# Editing an antibody Fv against a thioredoxin family protein

The target was a thioredoxin family protein from Actinomycetes, possibly a single domain of it: MMLGKPGCHLCEEALEVIERVAGELGVGYEVRDITQASAEEREEYWDKIPVTFVDGARHDFWRVSEKRLRAALS

The starting binder was an antibody Fv with two chains, VH and VL: VH: QVQLQQSGSELVRPGASVKLSCKASGYTSTNAIFHWVKQRPGQGLEWIGTILPEYGNAYYDEKFKNKATLTVDTSSSTAFMQLSSLTSEDSAVYFCTRDDDEDGSPFSFAYWGQGTLVTVSA VL: QAVVTQESALTTSPGETVTLTCRSSTGAVDVGHHPNWVQEKPDHFFTGLIGDIDDRLPGVPARFSGSLIGHKAALTITGAQTEDESVYFCALLIGLQWVFGGGTKLTVL

Backbone model:
Amino acid sequence: MMLGKPGCHLCEEALEVIERVAGELGVGYEVRDITQASAEEREEYWDKIPVTFVDGARHDFWRVSEKRLRAALS
Amino acid sequence: QVQLQQSGSELVRPGASVKLSCKASGYTSTNAIFHWVKQRPGQGLEWIGTILPEYGNAYYDEKFKNKATLTVDTSSSTAFMQLSSLTSEDSAVYFCTRDDDEDGSPFSFAYWGQGTLVTVSA
Amino acid sequence: QAVVTQESALTTSPGETVTLTCRSSTGAVDVGHHPNWVQEKPDHFFTGLIGDIDDRLPGVPARFSGSLIGHKAALTITGAQTEDESVYFCALLIGLQWVFGGGTKLTVL
Repeated sequence: MMLGKPGCHLCEEALEVIERVAGELGVGYEVRDITQASAEEREEYWDKIPVTFVDGARHDFWRVSEKRLRAALS
Repeated sequence: QVQLQQSGSELVRPGASVKLSCKASGYTSTNAIFHWVKQRPGQGLEWIGTILPEYGNAYYDEKFKNKATLTVDTSSSTAFMQLSSLTSEDSAVYFCTRDDDEDGSPFSFAYWGQGTLVTVSA
Repeated sequence: QAVVTQESALTTSPGETVTLTCRSSTGAVDVGHHPNWVQEKPDHFFTGLIGDIDDRLPGVPARFSGSLIGHKAALTITGAQTEDESVYFCALLIGLQWVFGGGTKLTVL
């Protein structure tokens, strides 16, 4: 899952990596909009987007490494 | 090749402010993440802060929260750091550095500017 | 507050393999610390060597490699060259703040 917002260029780059890796590995992913997140999530993550989570655990923020994402999903 | 060109040295009085610039050239991205680093003579490196593109989101080391203000102008590919309320402890060389967002090294200090010397003199 | 510790100085010879280490006061160094290695040459000439544990940055010679060994980040120079005589800094991301080590002065004799 990636937490981001519309019009975020770092979010677009991160999503491209996520789509490619998830597609190749046949796993699902979810994108959530931080502007519609809870007050607690917005306070914690607003200045860290995009934030990626793998199986509910925080994985990376700002960017996504294809290499690390493959390792986490394999 | 990404190159970072920093503004020239500064000689300033205590209590003043200074704004340092760091212009990126070569392949440049609107998504680049810039860091600022301080080096005093005979000292190691201190991370000051990191600025994300577009939204002006910045992270600071606790010691620099009330000292440094980071901004970026994506249209000119230029990062800025303003230092306020200068003291002799702020005399140092200040570096800008940015990540390698193209080649899968997104958490990196890949490219470094030449440094800007700031001297705070009474 | 976190402290990142490196050897203060190491000496090697041309052709030898040398390993520099980087540890955190907060515990074992892992993937979430995103270890980086940076080289400083005279006069304030900084170059990124390794990003995110083991990613060799653009233009960096193949003799440089990064890894995690024994709960530390490591920089290994396989077949050291005289031009590798430099100060090497590591940086770790701890609690959303980057922390630099004190630097290792490598002498190649």

The site took in target H9, L10, E13, Y45, K67 and R68 in helices, V51 and A57 to D60 in strands, and D47 to I49, F61 to R63 and S65 in loops. It thus mixed hydrophobic side chains with charges of both signs. The starting Fv had no reliably modelled position on the target.

All structures and changes in binding described here came from computation, not experiment. Binder residues are labelled VH or VL and numbered sequentially along each chain, not by an antibody scheme. Each round edited the best design so far and was compared with it.

Round 1. The edits were VH G104D + VL D54S, in CDR-H3 and CDR-L2, where neither original residue had contacts that could be trusted. Predicted affinity was essentially unchanged, and the starting design stayed. Adding a carboxylate to one loop and removing one from another left the Fv's placement uncertain.

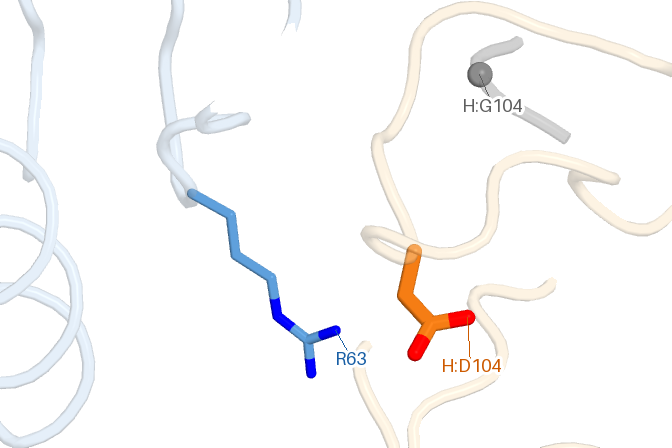
VH G104D near target R63, with the earlier binder overlaid on the new pose, the old side chain in gray, the new one in orange and target residues in blue. In every panel, a dashed line is a polar contact in that particular model; only those that persist from model to model count as bonds in the text.

Round 2. VH L52R + VL D54E put a positive charge in place of a CDR-H2 leucine and lengthened an acidic side chain in CDR-L2. Neither old residue had known partners. The variant underperformed in silico and was dropped. It also lacked a dependable pose, so contacts could not explain the decline or assign it to either edit.

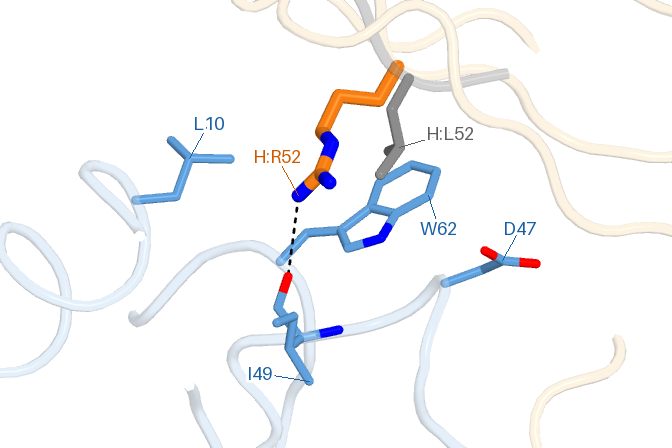
VH L52R with target L10, D47, I49 and W62, the earlier binder overlaid on the new pose.

Round 3. VH P106V replaced a CDR-H3 proline whose contacts were likewise unknown. The variant was predicted to bind about as well as the start and was not kept. Removing proline generally frees the backbone, but no clear binding arrangement emerged.

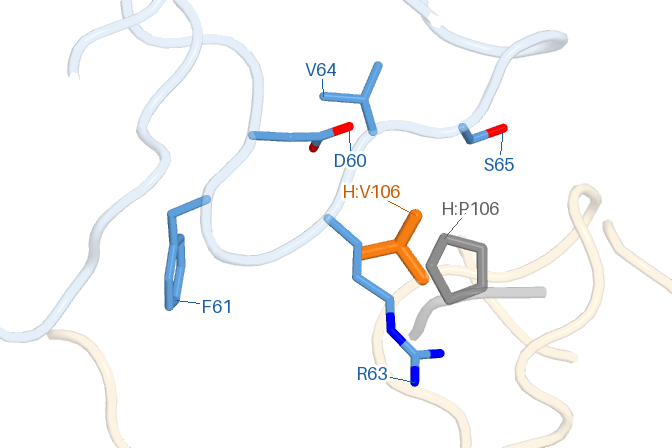
VH P106V with target D60, F61, R63, V64 and S65.

Round 4. VH D101W + VH F107L added an aromatic ring at one CDR-H3 position and removed one at another, neither with an established partner. The pair was computed to be neutral and was set aside. Even with a large tryptophan available for packing, the model could not settle where the Fv sat.

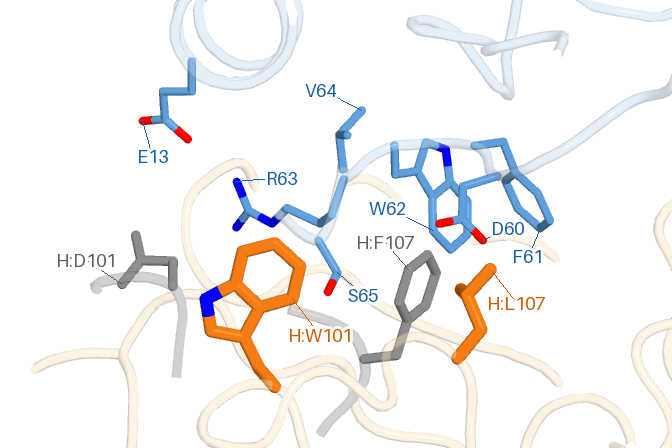
VH D101W + VH F107L with target E13 and the stretch from D60 to S65.

Round 5. VH S108N exchanged a small polar CDR-H3 residue, with no assignable contacts, for a somewhat larger one. Predicted affinity held level, so the starting design remained the best design so far. The pose was still too uncertain to show a role for the amide.

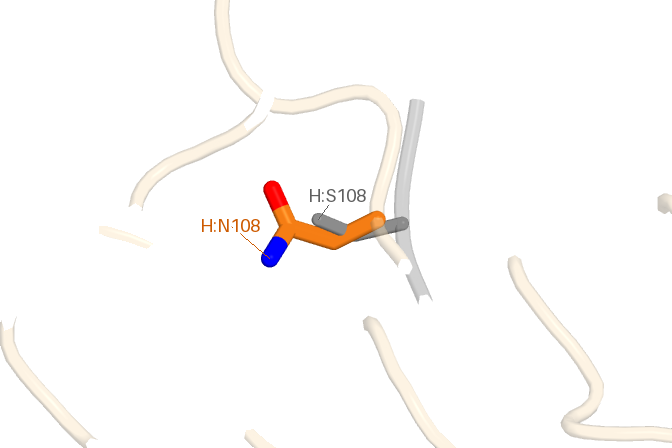
VH S108N, with no target residue near enough to be drawn.

Round 6. VL G32N + VL H34Y changed a glycine and a histidine in CDR-L1, again with no trustworthy contacts beforehand. This variant outperformed the start in silico, and both edits were carried forward. The Fv now had a credible pose, in which VL Y34 hydrogen-bonded to target D60 and packed against target R68, while VL N32 only grazed R68. Tyrosine plausibly suited this spot because its ring can lie along an arginine while its hydroxyl reaches a carboxylate. The edits came together, however, so neither could be credited alone.

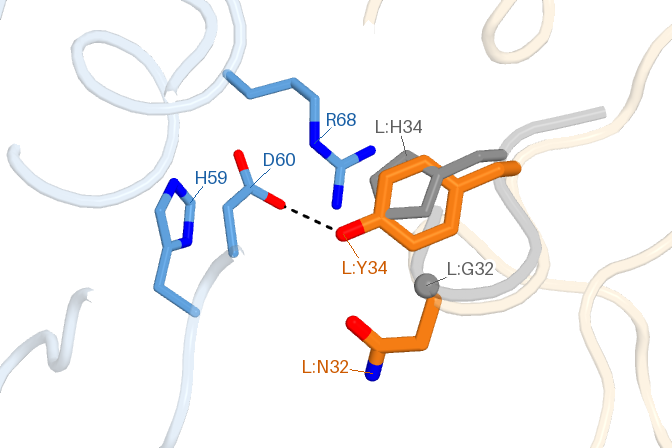
VL G32N + VL H34Y with target H59, D60 and R68.

Round 7. The edits were VH N31I + VH F107Y. In CDR-H1, VH N31 had packed against target L10 and made a backbone hydrogen bond to target R63, while VH F107 had rested on target F61 and W62. The variant was expected to be neither a stronger nor a weaker binder and was not adopted. VH I31 preserved the asparagine's contacts, as suits a bond made through the backbone. VH Y107 kept the packing on F61 and hydrogen-bonded to its backbone but lost W62, possibly an even trade.

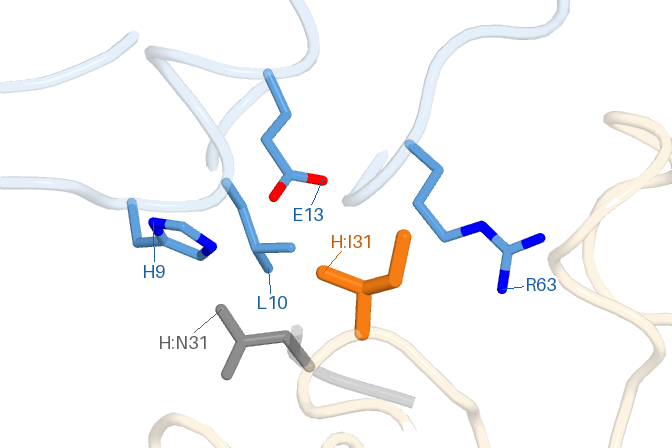
VH N31I with target H9, L10, E13 and R63.

Round 8. VH Y55F + VH F107Y removed a hydroxyl in CDR-H2 and added one in CDR-H3. VH Y55 had touched target C8 and hydrogen-bonded to the backbone of target H9, and VH F107 had contacted target F61 and W62. Predicted binding barely moved, and the round 6 design stayed. VH F55 lost the hydrogen bond but packed against target K5 and C8. VH Y107 again bonded to the F61 backbone, this time keeping both aromatic neighbours. Contacts also shifted elsewhere, so gains and losses may have cancelled, or neither hydroxyl mattered much.

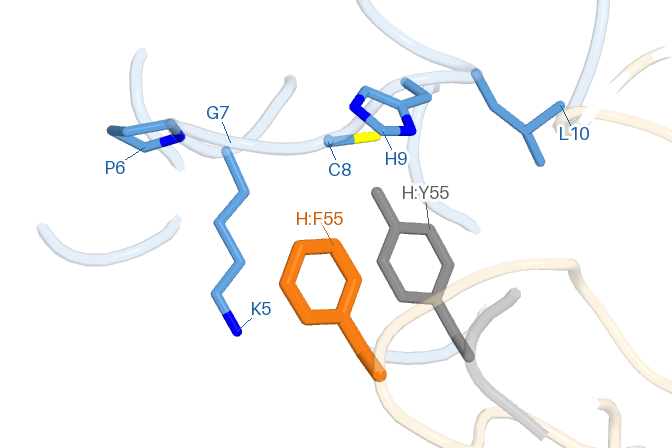
VH Y55F with the target stretch from K5 to L10.

Round 9. VH Y59F + VL D55S altered CDR-H2 and CDR-L2. VH Y59 had hydrogen-bonded to the backbone of target D47 and packed against target K48 and W62, and VL D55 had formed a salt bridge with target K67. The variant performed on a par with the best design so far in silico and was not kept. VH F59 lay against D47 and W62, while VL S55 only brushed K67. The lost polar interactions were apparently dispensable, perhaps because water competes well for such groups.

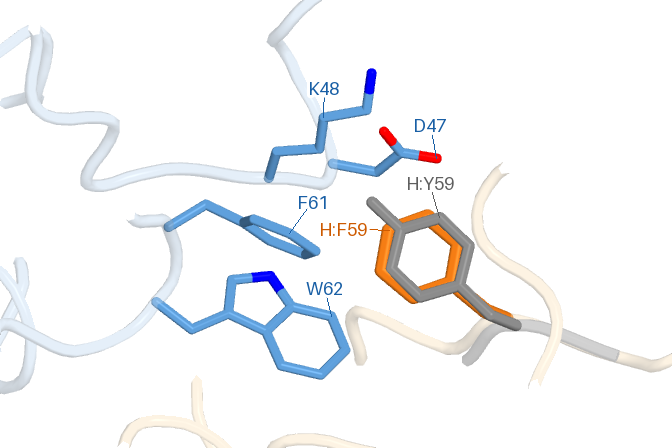
VH Y59F with target D47, K48, F61 and W62.

Round 10. VH L52F + VH E54K enlarged one CDR-H2 residue and reversed the charge of another. VH L52 had packed against target L10 and W62, and VH E54 had touched target H9 and hydrogen-bonded to its backbone. Predicted affinity decreased, and the pair was rejected. No reliable pose remained from which to read new contacts. The ring may have crowded the leucine's space, or the lysine may have been poorly suited to a region near target R63, but the two effects could not be separated.

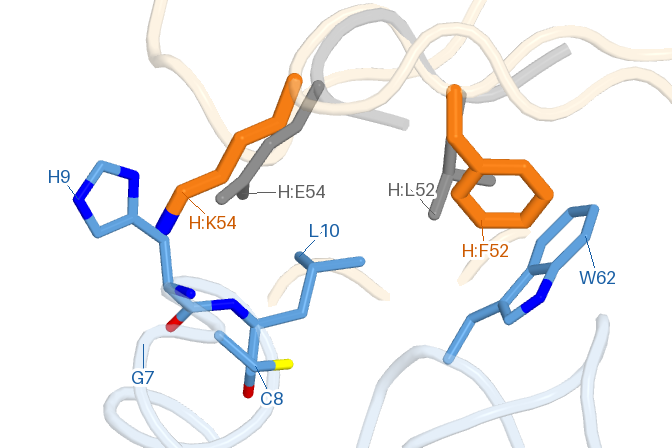
VH L52F + VH E54K with target G7 to L10 and W62, the variant overlaid on the earlier design's pose.

Round 11. The edits were VH Y55W + VL Y34H, the latter restoring the original histidine. VH Y55 had contacted target C8 and the H9 backbone, while VL Y34 had engaged target D60 and R68. The combination was computed to be unfavorable and was discarded. The Fv's placement became uncertain again, as it had been in every earlier design with VL H34. That was consistent with VL Y34 acting as an anchor, although the bulky tryptophan could also have been responsible.

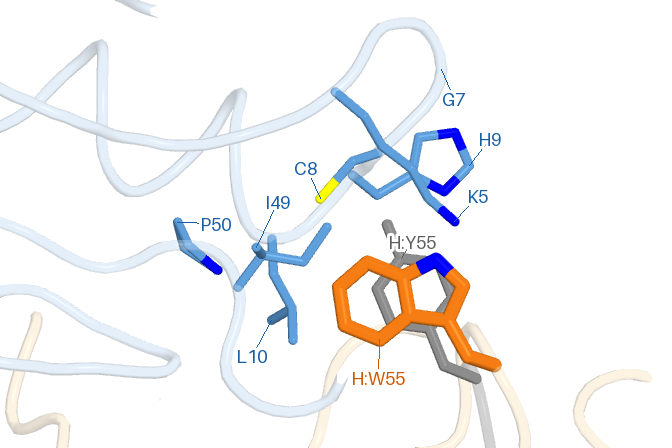
VH Y55W with target K5, G7 to L10, I49 and P50.

Round 12. VH A32E + VH D101G added an acidic side chain to CDR-H1 and removed one from CDR-H3. Both old residues had been in only marginal contact with target R63. Predicted affinity stayed about the same, and the edits were left behind. The replacements were just as peripheral, and VH E32 formed no salt bridge, suggesting that merely placing an acid near an arginine was not enough.

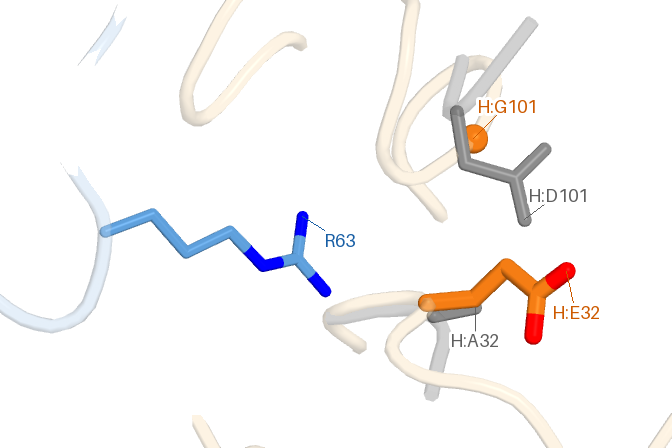
VH A32E + VH D101G with target R63, the earlier binder overlaid on the new pose.

Round 13. VL L96F replaced a CDR-L3 leucine that had packed against target K48 and F61. The variant was predicted to bind far better and became the best design so far. VL F96 kept those partners and also reached target Y45, V51 and R58. The larger, flat ring probably filled a hollow lined by hydrophobic residues and the carbon-rich stems of lysine and arginine, which leucine had only partly occupied.

The same edit shifted contacts elsewhere. VL N32 gained a backbone hydrogen bond to target R58, and VH E54 gave up its packing on target H9 and formed a salt bridge with target R63, though close to the like charge of target E13. Some of the predicted gain may therefore have come from the whole Fv settling differently.

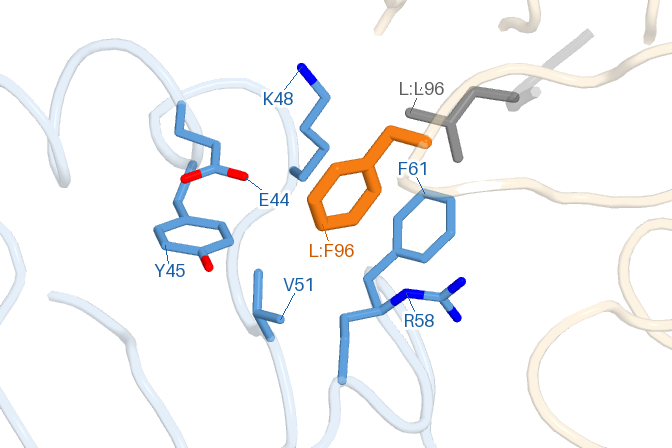
VL L96F with target E44, Y45, K48, V51, R58 and F61.

Round 14. The edits were VH N31K + VH G104D. VH N31 had by now both packed against and hydrogen-bonded to target R63, whereas VH G104 had no persistent partner. Predicted affinity increased, and both edits were retained. VH K31 still lay against R63, without the hydrogen bond, and VH D104 made only glancing contact with target S65 and K67. The salt bridge from VL D55 to K67 disappeared, as did the packing of VL L93 on target F61. These contacts did not explain the gain, though longer-range attraction of the lysine to target E13 or the aspartate to K67 was possible. VH G104D had also appeared in the neutral pair of round 1, but without a settled pose, so neither edit could be singled out.

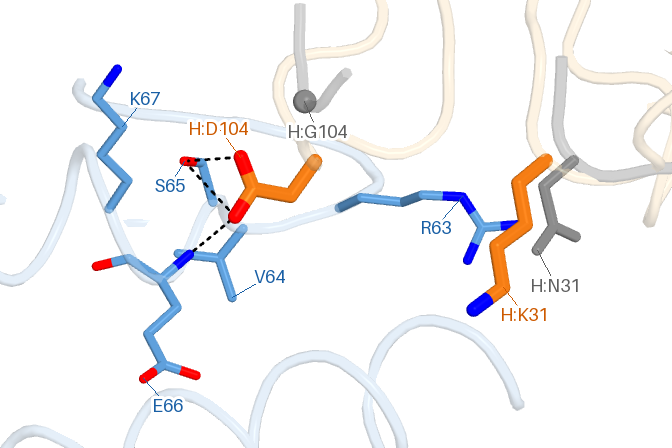
VH N31K + VH G104D with the target stretch from R63 to K67.

Round 15. VH N57Y enlarged a CDR-H2 residue that had packed against target W62. The variant was expected to be a weaker binder and was dropped. VH Y57 still touched only W62, while VH L52 lost its packing on target R63 and VH Y55 traded a hydrogen bond to target E13 for one to the H9 backbone. A new salt bridge from VH K31 to E13 and new packing of VH I33 on W62 did not compensate. The ring probably nudged the loop out of a better arrangement.

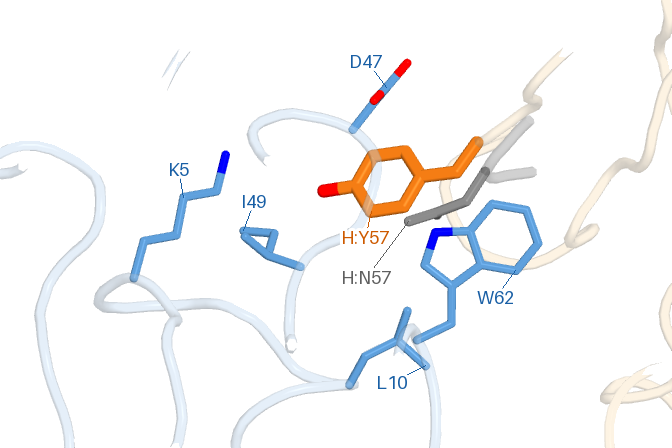
VH N57Y with target K5, L10, D47, I49 and W62.

Round 16. VH E54Y replaced the glutamate that had formed a salt bridge with target R63 while sitting close to target E13. The edit was computed to be unfavorable, and the round 14 design stayed. VH Y54 found no lasting partner, and VH L52 lost contact with R63, although VL D55 and VL L93 regained the contacts lost in round 14. The attraction to R63 seemed to be worth more than relief from the repulsion by E13. A preference for an acid here also fitted round 10, where a lysine was part of an unfavorable pair.

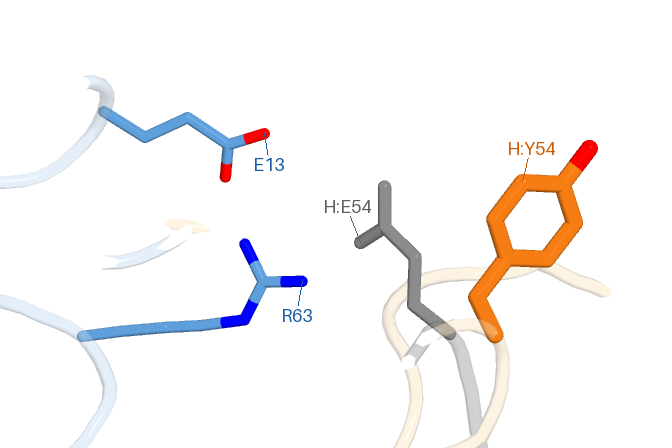
VH E54Y with target E13 and R63.

Round 17. VH E102D + VL L93V shortened side chains in CDR-H3 and CDR-L3. VH E102 had no consistent target contact, and VL L93 had packed against target R58. The variant was predicted to bind about equally well and was not adopted. VH D102 remained unengaged, VL V93 only skimmed R58, and VH K31 picked up a backbone hydrogen bond to target R63. The leucine's packing was probably a minor contribution.

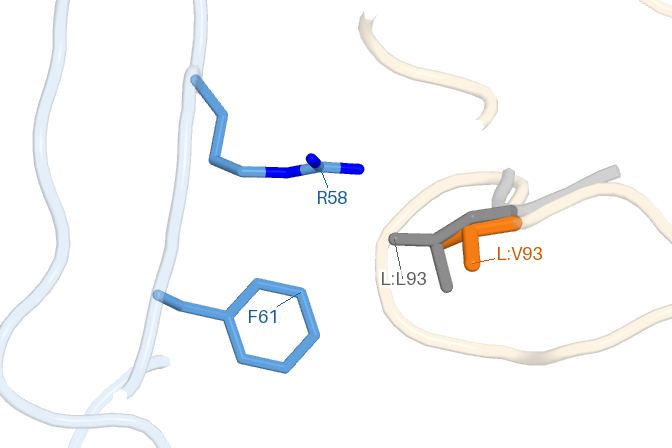
VL L93V with target R58 and F61.

The best design overall came from round 14 and carried VH N31K + VH G104D + VL G32N + VL H34Y + VL L96F. It was predicted to bind far better than the start, although its modelled interface was only moderately certain.

Its sequence was: VH: QVQLQQSGSELVRPGASVKLSCKASGYTSTKAIFHWVKQRPGQGLEWIGTILPEYGNAYYDEKFKNKATLTVDTSSSTAFMQLSSLTSEDSAVYFCTRDDDEDDSPFSFAYWGQGTLVTVSA VL: QAVVTQESALTTSPGETVTLTCRSSTGAVDVNHYPNWVQEKPDHFFTGLIGDIDDRLPGVPARFSGSLIGHKAALTITGAQTEDESVYFCALLIGFQWVFGGGTKLTVL

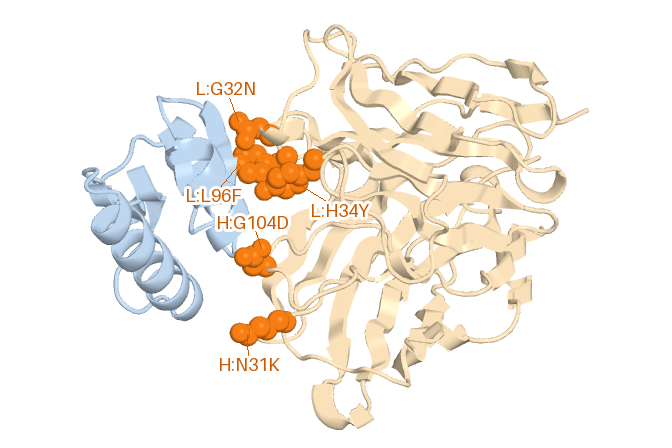
The final complex, with the target in pale blue, the binder in pale orange and the side chains that differed from the start as orange spheres.

The predictions favored a binder that packed around target F61 and W62 and engaged the nearby arginines. The clearest preference was for phenylalanine over leucine at VL 96, against target Y45, K48, V51, R58 and F61. They also favored tyrosine at VL 34, meeting target D60 and R68, together with asparagine at VL 32, which hydrogen-bonded to the R58 backbone. VL D52 added a salt bridge to R68, though it was never varied.

On the VH side, the favored design had an acid at VH 54 facing target R63, leucine at VH 52 against target L10, W62 and R63, and a compact asparagine at VH 57 beside W62. Aromatic rings at VH 59 and VH 107 covered target F61 and W62, and one at VH 55 lay on target H9 and L10. Phenylalanine and tyrosine each appeared tolerable at those positions when tried. Lysine at VH 31 and aspartate at VH 104 were favored as a pair, for unclear reasons.

The predictions argued against tyrosine at VH 54 or VH 57. Less firmly, because these edits came in pairs, they disfavored arginine or phenylalanine at VH 52, lysine at VH 54, tryptophan at VH 55, glutamate at VL 54 and a return to histidine at VL 34. Extra bulk was favored where it reached new target surface, as at VL 96, and was best avoided in CDR-H2.